Side-chain edits in a minibinder against a Tissierellales phospholipase C/D domain-containing protein

The binder covered a surface of helices and loops on a phospholipase C/D domain-containing protein from Tissierellales, where aromatic side chains lay among charged ones. The 68-residue binder met this surface with its strands and loops, including an acidic tail. All structures were computed, and effects on binding were judged from a model rather than measured.

Target sequence: MASWMVHFRIADIIMDYIPNVDMEQFIVGNIAPDCGEPNEDWSDFTPSPKITHWNDTGKKQDIDYEKFFDTYIRDNEEKGKLSFYIGYYIHLITDVLWMKMILSSTKEKFKEAFLNDKNFIWTVKEDWYNLDHLFLKNNPDFRTFRIFDKIKAFPNVYLDYYSDTAIEKQIKYISDFYNNFTGNLDGEYRYLNESQMNDYVKEGSEYILEHLKEKRIIE

Starting binder sequence: MIKLEAEILYEDDNGNMRVKVYFSDSDGDDVVGIMHLLLIRDDDGNLYVKEKQEIPHEPWDDDDDDDD

Predicted structure:
């Protein structure tokens, strides 16, 4: 699945095209699928990712963002909440594109490493999260994150599967995760590099913008 | 309870260390997080964290069996 900064980068590009957008709702909606609360040993999340990512079959490729659109966006009667649901919708599409464009290619290219090490995905993720931190180092005033990390209260009036405070707890966790980074970014990026990430963000946002035009969400 | 295992990747002549910490679920079967640390040993022998990098556990880990 795409990291939170990848979601922010795509959301930032798309946000300028959304008519009358509530920026805080849109940005928070865009991370809301990742607001499941972990159990004590982090082996499970509540609600499960199958619920939060709208997955009918339990297979990651089966994220049903069309069902989400039909439920919350198509005939929306609560216009004051629409920016949150559009953000959520975009997150679901972004994760499908990440699986197709990045993860599948990486798994094929490093197939033997994945077969020989059940934890190899964690080695791959080091590059993903280092690219997030590198982006913030090079863009310290990045608009979307700057809006996001100032949000202190965000009661859940949007989705019945989250507790009242689940979203604001996750806003704090994600904000602290990026703001408290003190690691080294000068190493080699073997499993994903900055050029590949930039290409994904560009191509992914272009696909999503065309999709949103087809859905009549933007002009 | 989360279980911790630590691997010293490198230690220099001054006792500074690069450490990779694995966080595992209560059975120790699955990794649920990784942390990289650079520890600096001062003149009194105390260790300080100079660098830290967390690799978080996300819902729906990308190596689940239902990916194919």
């Amino acid at each position: 699945m795409a990291s939170w900064m990848v979601h922010f980068r795509i959301a930032d590009i798309i946000m300028d095209y959304i008519p009358n957008v509530d920026m805080e709702q849109f940005i928070v909606g865009n991370i809301a699928p990742d607001c499941g609360e972990p159990n004590e040993d982090w082996s499970d999340f509540t609600p499960s990712p199958k619920i939060t990512h709208w997955n009918d079959t339990g297979k990651k490729q089966d994220i049903d963002y069309e069902k989400f659109f039909d439920t919350y966006i198509r005939d929306n009667e609560e216009k004051g909440k629409l920016s949150f649901y559009i953000g959520y919708y975009i997150h679901l599409i972004t994760d499908v594109l990440w699986m197709k464009m990045i993860l599948s290619s990486t798994k094929e290219k490093f197939k033997e490493a994945f077969l020989n090490d059940k934890n190899f995905i964690w080695t791959v993720k080091e590059d993903w999260y280092n690219l997030d931190h590198l982006f913030l180092k090079n863009n310290p005033d990045f608009r979307t994150f700057r809006i996001f990390d100032k949000i202190k209260a965000f009661p859940n009036v949007y989705l019945d599967y989250y507790s009242d405070t689940a979203i604001e707890k996750q806003i704090k966790y994600i904000s602290d995760f990026y703001n408290n980074f003190t690691g080294n970014l000068d190493g080699e990026y073997r499993y994903l590099n900055e050029s590949q990430m930039n290409d994904y963000v560009k191509e992914g946002s272009e696909y999503i913008l065309e999709h949103l035009k087809e859905k009549r969400i933007i002009e | 309870m989360i279980k911790l295992e630590a691997e010293i990747l490198y230690e220099d002549d001054n006792g500074n260390m690069r450490v990779k910490v694995y966080f595992s679920d209560s059975d120790g079967d699955d990794v649920v997080g990784i942390m990289h640390l650079l520890l600096i040993r001062d003149d009194d022998g105390n260790l300080y964290v100079k660098e830290k990098q967390e690799i978080p556990h996300e819902p729906w880990d990308d190596d689940d069996d239902d990916d194919d």

Each design was built on the current lead, initially the starting binder, and compared with it. Edited residues always belong to the binder.

The first design changed Ile55 to Thr in the fourth strand, where isoleucine packed against target Trp122, Lys125, Glu126 and Tyr129. Predicted affinity was essentially unchanged, and the edit was not kept. Threonine retained only the two aromatic partners, suggesting that a smaller branched side chain could suffice.

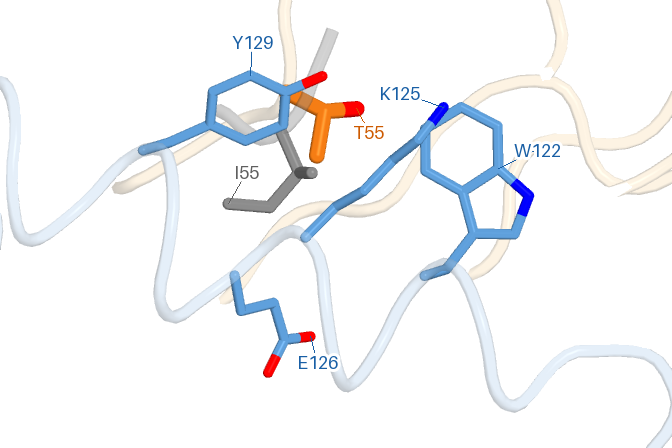
Ile55 to Thr beside target Trp122, Lys125, Glu126 and Tyr129, with the old side chain gray, the new one orange and target residues blue. Each close-up shows one of several predicted models, with close polar atoms joined by dashes; the description keeps to bonds found in a majority of the models.

The next design combined Asp29 to Glu, Ile34 to Lys, Glu54 to Asp and Asp63 to Tyr. On the target, Asp29 had made a backbone hydrogen bond to Lys118, Ile34 had touched Trp122, Glu54 had contacted Phe177 and hydrogen-bonded to Tyr173, and Asp63 had touched Ile121. The design scored level with the current lead and was set aside. Lys34 formed a salt bridge with target Glu126 while binder Lys20 lost its own, Asp54 lost the hydrogen bond, and Tyr63 met target Pro49. Gains and losses may have cancelled.

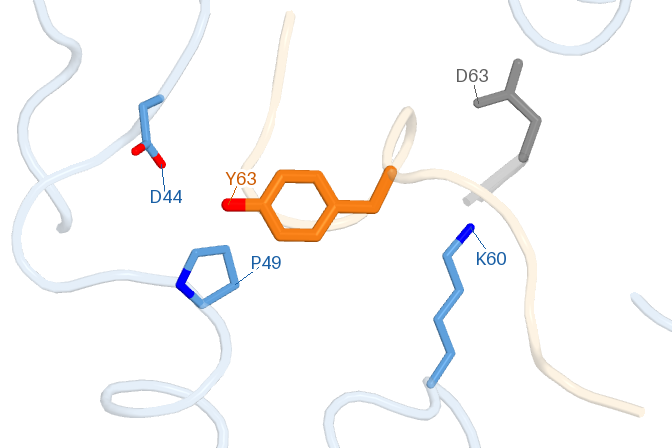
Asp63 to Tyr near target Asp44, Pro49 and Lys60, with the old binder overlaid on the new pose.

His36 to Asn altered a third-strand residue that packed against and hydrogen-bonded to target Glu126. The edit was expected to enhance affinity, and this design became the current lead. Asparagine only grazed Glu126, so the contacts did not explain the gain.

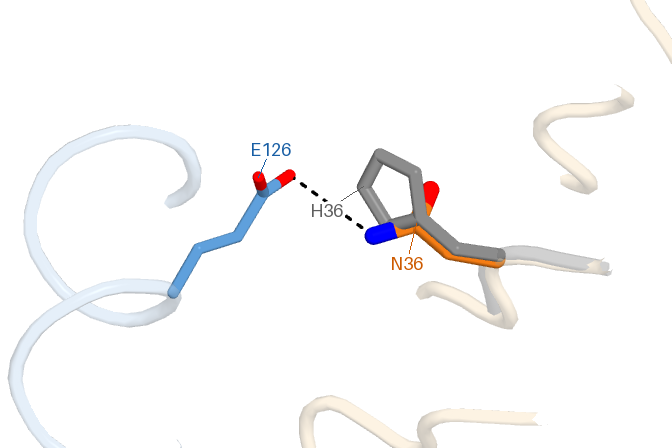
His36 to Asn beside target Glu126.

Met1 to Phe, Asp29 to Ser, Pro56 to Val and Asp67 to Glu followed together. Loop residue Pro56 had rested against target Trp4, Tyr129 and Phe177, Asp29 had bonded to target Lys118, and the other two had made only marginal contact. Predicted affinity decreased sharply, and the edits were discarded. Val56 lay against target Trp42 and Tyr173 instead, and Ser29 lost the backbone bond. Leaving the proline's aromatic site was a plausible cause, though not an isolated one.

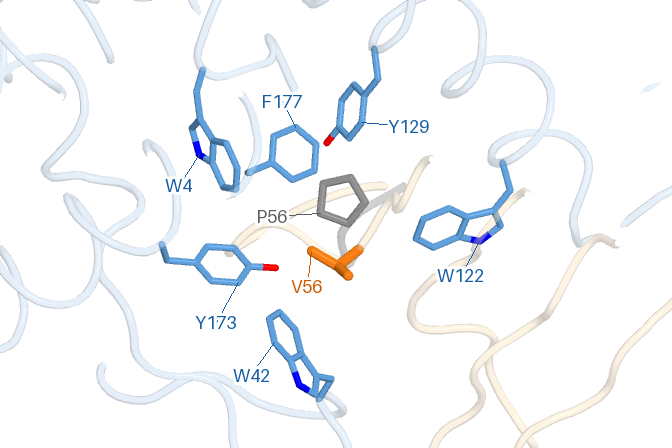
Pro56 to Val among target Trp4, Trp42, Trp122, Tyr129, Tyr173 and Phe177.

Another design carried Arg41 to Lys, Glu54 to Leu and Asp63 to Pro. Arg41 had no stable partner, Glu54 contacted target Tyr173 and Phe177, and Asp63 contacted target Lys107 and Ile121. Predicted affinity held steady, so the current lead stayed. Leu54 kept the Phe177 packing without the Tyr173 hydrogen bond, and Pro63 scarcely reached Ile121. The lost polar contacts appeared dispensable.

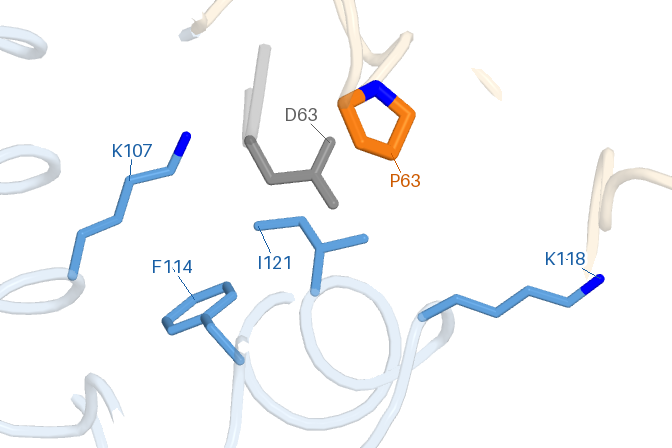
Asp63 to Pro near target Lys107, Phe114, Lys118 and Ile121.

Met1 to Gly, Val31 to Leu, Glu54 to Leu and Trp60 to Tyr were then combined. On the target, Met1 had brushed Asp41, Val31 had touched Trp122, Glu54 had contacted Tyr173 and Phe177, and Trp60 had packed against Pro49, His53, Asn55, Lys60 and Ile63. The design was predicted to bind more tightly and became the current lead. Leu31 also reached target Asn119, and Leu54 lay on Phe177. Tyr60 kept most of the tryptophan's packing and hydrogen-bonded to target Asn55 and the backbone of target Met1. A ring with a polar tip may suit this partly polar site, but no edit could be credited alone.

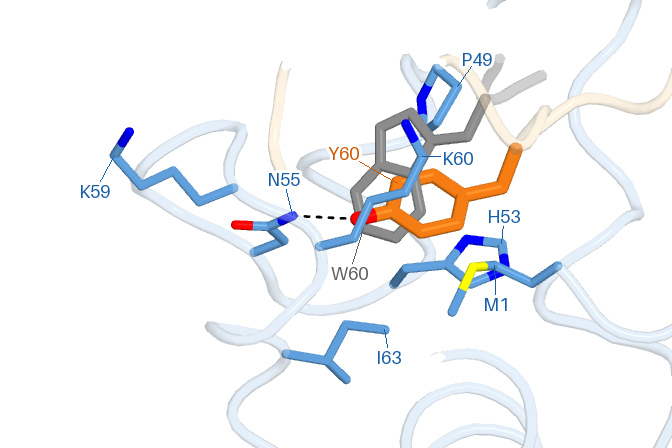
Trp60 to Tyr among target Met1, Pro49, His53, Asn55, Lys60 and Ile63.

The following design made the edits Arg18 to Lys, Asp29 to Pro, Gln53 to His and Glu58 to Asn. On the target, Arg18 had grazed Asn184, Asp29 had bonded to Lys118, Gln53 had engaged Asn130 and Phe181, and Glu58 had packed against Trp4 and hydrogen-bonded to Tyr129. It scored far below the current lead and was dropped. His53 preserved both contacts, but Pro29 lost the backbone bond and the shorter Asn58 hardly reached its partners. Either loss may have outweighed any relief from removing a negative charge near target Asp34.

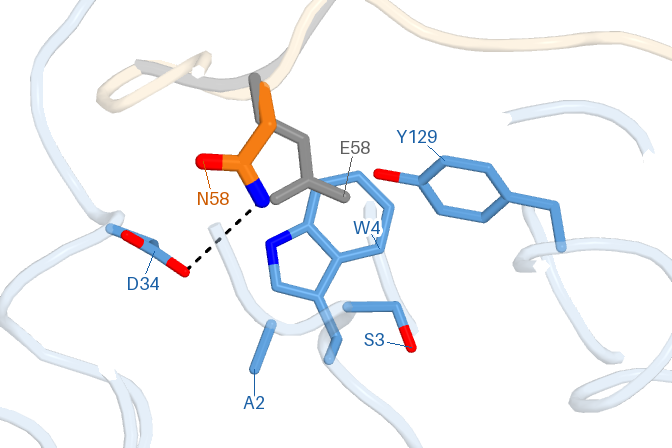
Glu58 to Asn near target Ala2, Ser3, Trp4, Asp34 and Tyr129.

Asp25 to Lys, Asp29 to Met, Leu54 to Met and Tyr60 to His came next. On the target, Asp25 had skimmed Asp41 and Ser43, Asp29 had bonded to Lys118, Leu54 had covered Phe177, and Tyr60 had occupied the site around His53. The set was expected to reduce affinity greatly and was rejected. Met54 made little contact. His60 hydrogen-bonded to target Asp34 but gave up target Pro49, Asn55, Lys60 and Ile63, suggesting that the smaller ring filled the site poorly, although the other edits may have contributed.

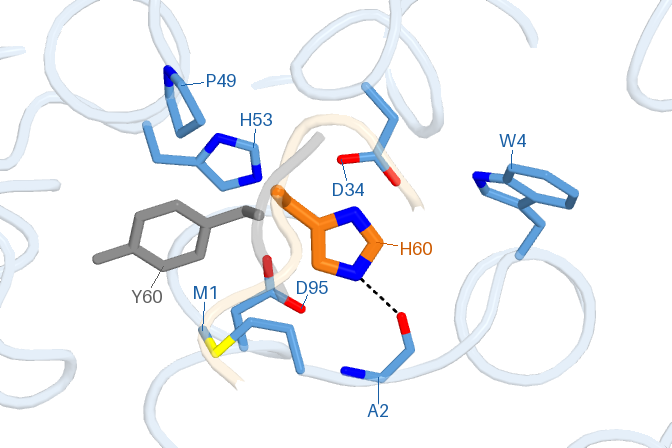
Tyr60 to His near target Met1, Trp4, Asp34, Pro49 and His53.

Asp63 to Ser changed a tail residue that now only brushed target Lys60. Predicted affinity stayed about the same, and the edit was not adopted. Serine made equally slight contact, so the charge seemed to matter little.

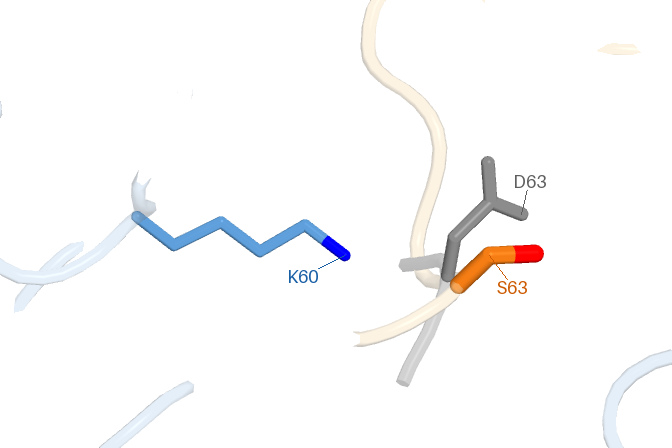
Asp63 to Ser beside target Lys60.

Asp63 to Thr replaced the same loosely engaged aspartate. The design scored alongside the current lead, which remained in place. Threonine packed against target Ile121 and Trp122, but binder His57 lost its packing on target Trp42 and Trp122, possibly offsetting the new contacts.

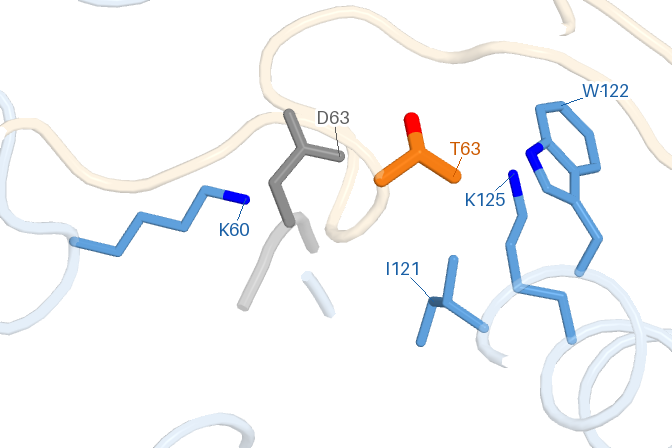
Asp63 to Thr near target Lys60, Ile121, Trp122 and Lys125.

Asp29 to Tyr, Ile55 to Val and Pro56 to Lys were introduced together. Asp29 had bonded to target Lys118, Ile55 had touched target Trp122, Glu126 and Tyr129, and Pro56 had occupied its aromatic site. The design was predicted to bind much more weakly and was discarded. Tyr29 and Val55 kept their partners, whereas Lys56 left target Trp4 and Phe177 for Trp42, and binder His57 lost its hold on Trp42. The flexible, charged lysine may have disturbed the loop.

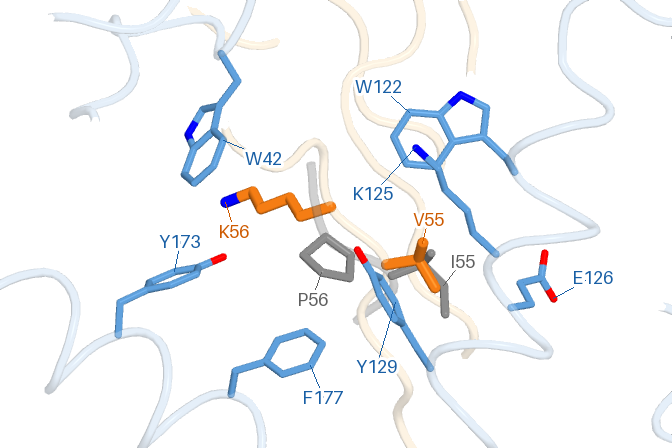
Pro56 to Lys and Ile55 to Val among target Trp42, Trp122, Lys125, Glu126, Tyr129, Tyr173 and Phe177.

Asp66 to Leu altered a tail position with no persistent target contact. No appreciable change in affinity was predicted, and the edit was not retained. Leucine packed against target Lys107, apparently too peripheral a contact to matter.

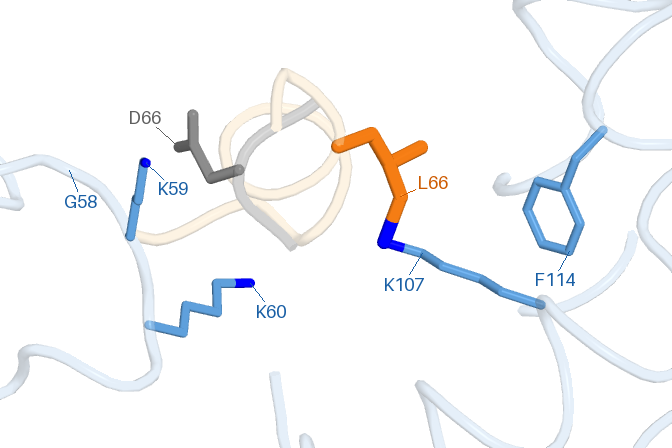
Asp66 to Leu near target Gly58, Lys59, Lys60, Lys107 and Phe114.

A further design combined Asp29 to Asn, Pro56 to Glu, Asp66 to Gln and Asp67 to Pro. Asp29 had bonded to target Lys118 and Pro56 had lain among the target's aromatic rings, while the tail residues were largely free. Predicted affinity decreased steeply, and the design was dropped. The model could not place the binder reliably, so no contacts could be assigned. A carboxylate would probably suit the proline's site poorly, but the cause remained uncertain.

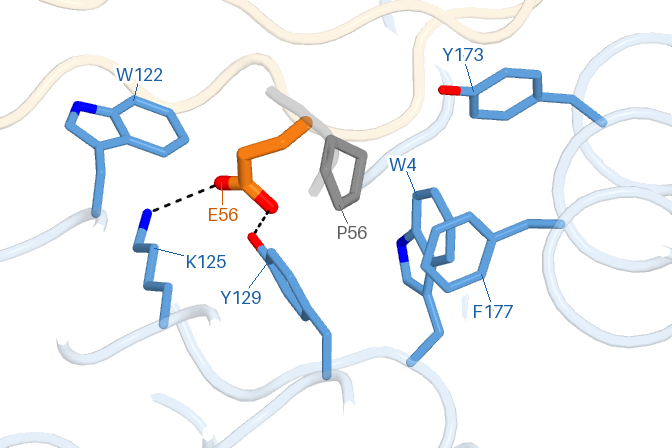
Pro56 to Glu with target Trp4, Trp122, Lys125, Tyr129, Tyr173 and Phe177.

Ile55 to Val, His57 to Lys and Asp63 to Ser formed the next set. On the target, Ile55 had touched Trp122, Glu126 and Tyr129, His57 had packed against Trp42, Phe45 and Trp122 and hydrogen-bonded to the Trp42 backbone, and Asp63 had grazed Lys60. Predicted affinity increased, making this the current lead. Lys57 kept the hydrogen bond and Phe45 contact, Val55 added target Lys125, and Ser63 met Trp122. Binder Lys52 and Pro56 gained backbone bonds to target Gly183 and Lys125, respectively. Because Ser63 alone had been neutral, the gain probably involved position 55 or 57, perhaps through better seating of the backbone.

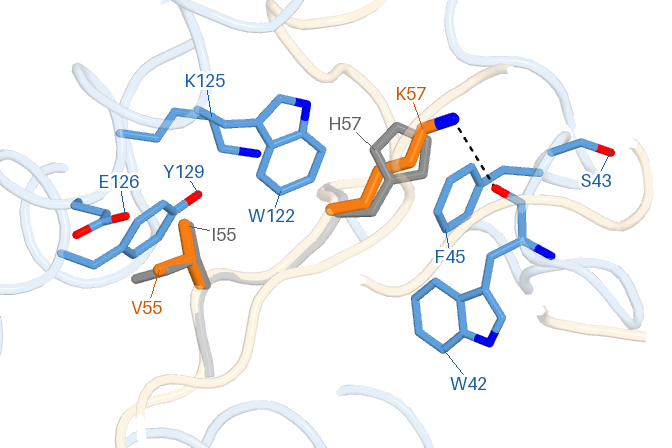
Ile55 to Val and His57 to Lys among target Trp42, Phe45, Trp122, Lys125, Glu126 and Tyr129.

Ser24 to Thr, Asp27 to Thr and Asp68 to Asn changed residues that were unengaged, apart from a glancing contact between Asp68 and target Lys59. The design scored on a par with the current lead and was not kept. The new residues also stayed at or beyond the interface edge, which likely explained the result.

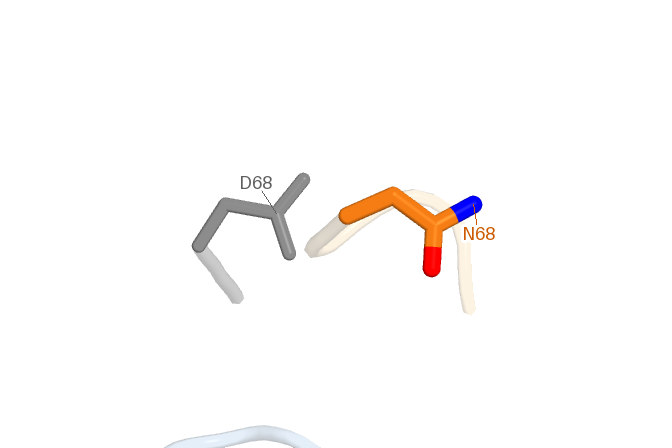
Asp68 to Asn, with the old binder overlaid on the new pose and no target residue near enough to draw.

Lys57 to Phe replaced the residue that hydrogen-bonded to the backbone of target Trp42 and packed against target Phe45. This single edit was expected to reduce affinity severely and was rejected. Phenylalanine packed on Trp42 and made a backbone bond to target Tyr173, but lost both original contacts. Binder Lys52 and Pro56 also lost backbone bonds. Histidine and lysine can both donate a side-chain hydrogen bond and phenylalanine cannot, so the site probably needed a donor.

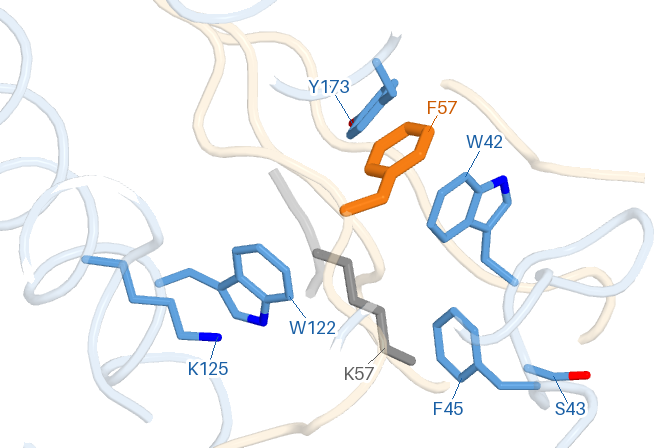
Lys57 to Phe near target Trp42, Ser43, Phe45, Trp122, Lys125 and Tyr173.

Glu51 to Lys, Pro56 to Tyr and Asp67 to Ser were tested together. On the target, Glu51 had touched Thr182 and Gly183, Pro56 had contacted Trp4, Lys125, Tyr129 and Phe177, and Asp67 had bonded to Gly58 and formed a salt bridge with Lys50. The design scored far below the current lead and was discarded. No trustworthy binding arrangement emerged. Tyrosine may have been too bulky or lacked proline's backbone constraint, though the charge changes could also have mattered.

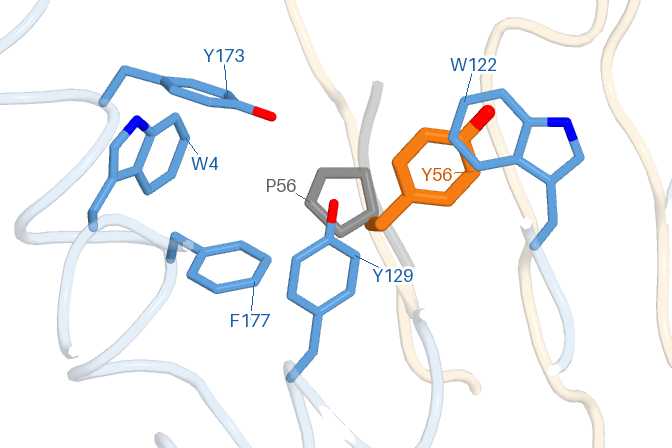
Pro56 to Tyr with target Trp4, Trp122, Tyr129, Tyr173 and Phe177.

Asp68 to Asn was also made alone, at the terminal residue that brushed target Lys59. Predicted affinity hardly moved, and the current lead was retained. Asparagine made the same faint contact, consistent with a loosely held chain end.

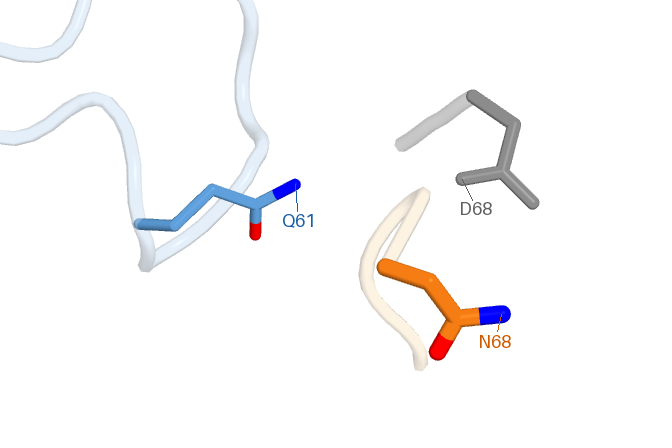
Asp68 to Asn near target Gln61, with the old binder overlaid on the new pose.

The best design overall carried Met1 to Gly, Val31 to Leu, His36 to Asn, Glu54 to Leu, Ile55 to Val, His57 to Lys, Trp60 to Tyr and Asp63 to Ser. It was predicted to bind far more tightly than the starting binder, with a confidently modelled interface.

Final binder sequence: GIKLEAEILYEDDNGNMRVKVYFSDSDGDDLVGIMNLLLIRDDDGNLYVKEKQLVPKEPYDDSDDDDD

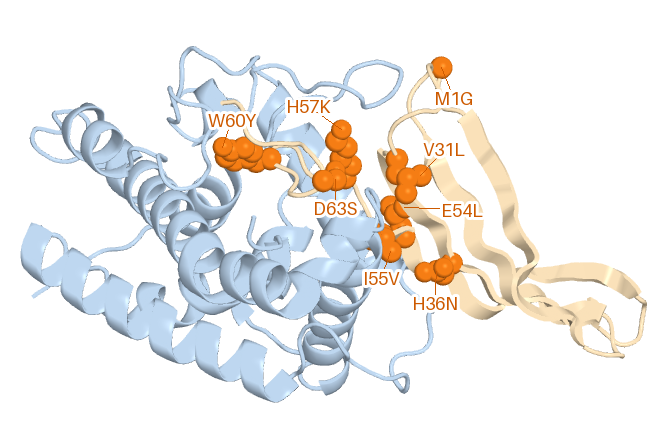
The final complex, with the target pale blue, the binder pale orange and side chains that differ from the start shown as orange spheres.

Overall, the predictions favored an interface carried by binder residues 52 to 62, anchored by backbone pairing with target Thr182 and Gly183. The preferred side chains were leucine at 54 against target Phe177, a branched residue at 55 against target Trp122 and Tyr129, and proline at 56 among the target's aromatic rings. Position 57 favored a hydrogen-bond donor for the backbone of target Trp42, position 58 a glutamate reaching target Tyr129, and position 60 a large aromatic residue, with tyrosine in the best design. Away from this stretch, asparagine was favored over histidine at 36, while tail positions 63, 66 and 68 tolerated change.

The predictions argued most directly against phenylalanine at 57. They also disfavored replacing Pro56, shortening Glu58, placing histidine at 60 and removing the negative charge at 29, although each of these was tested only alongside other edits.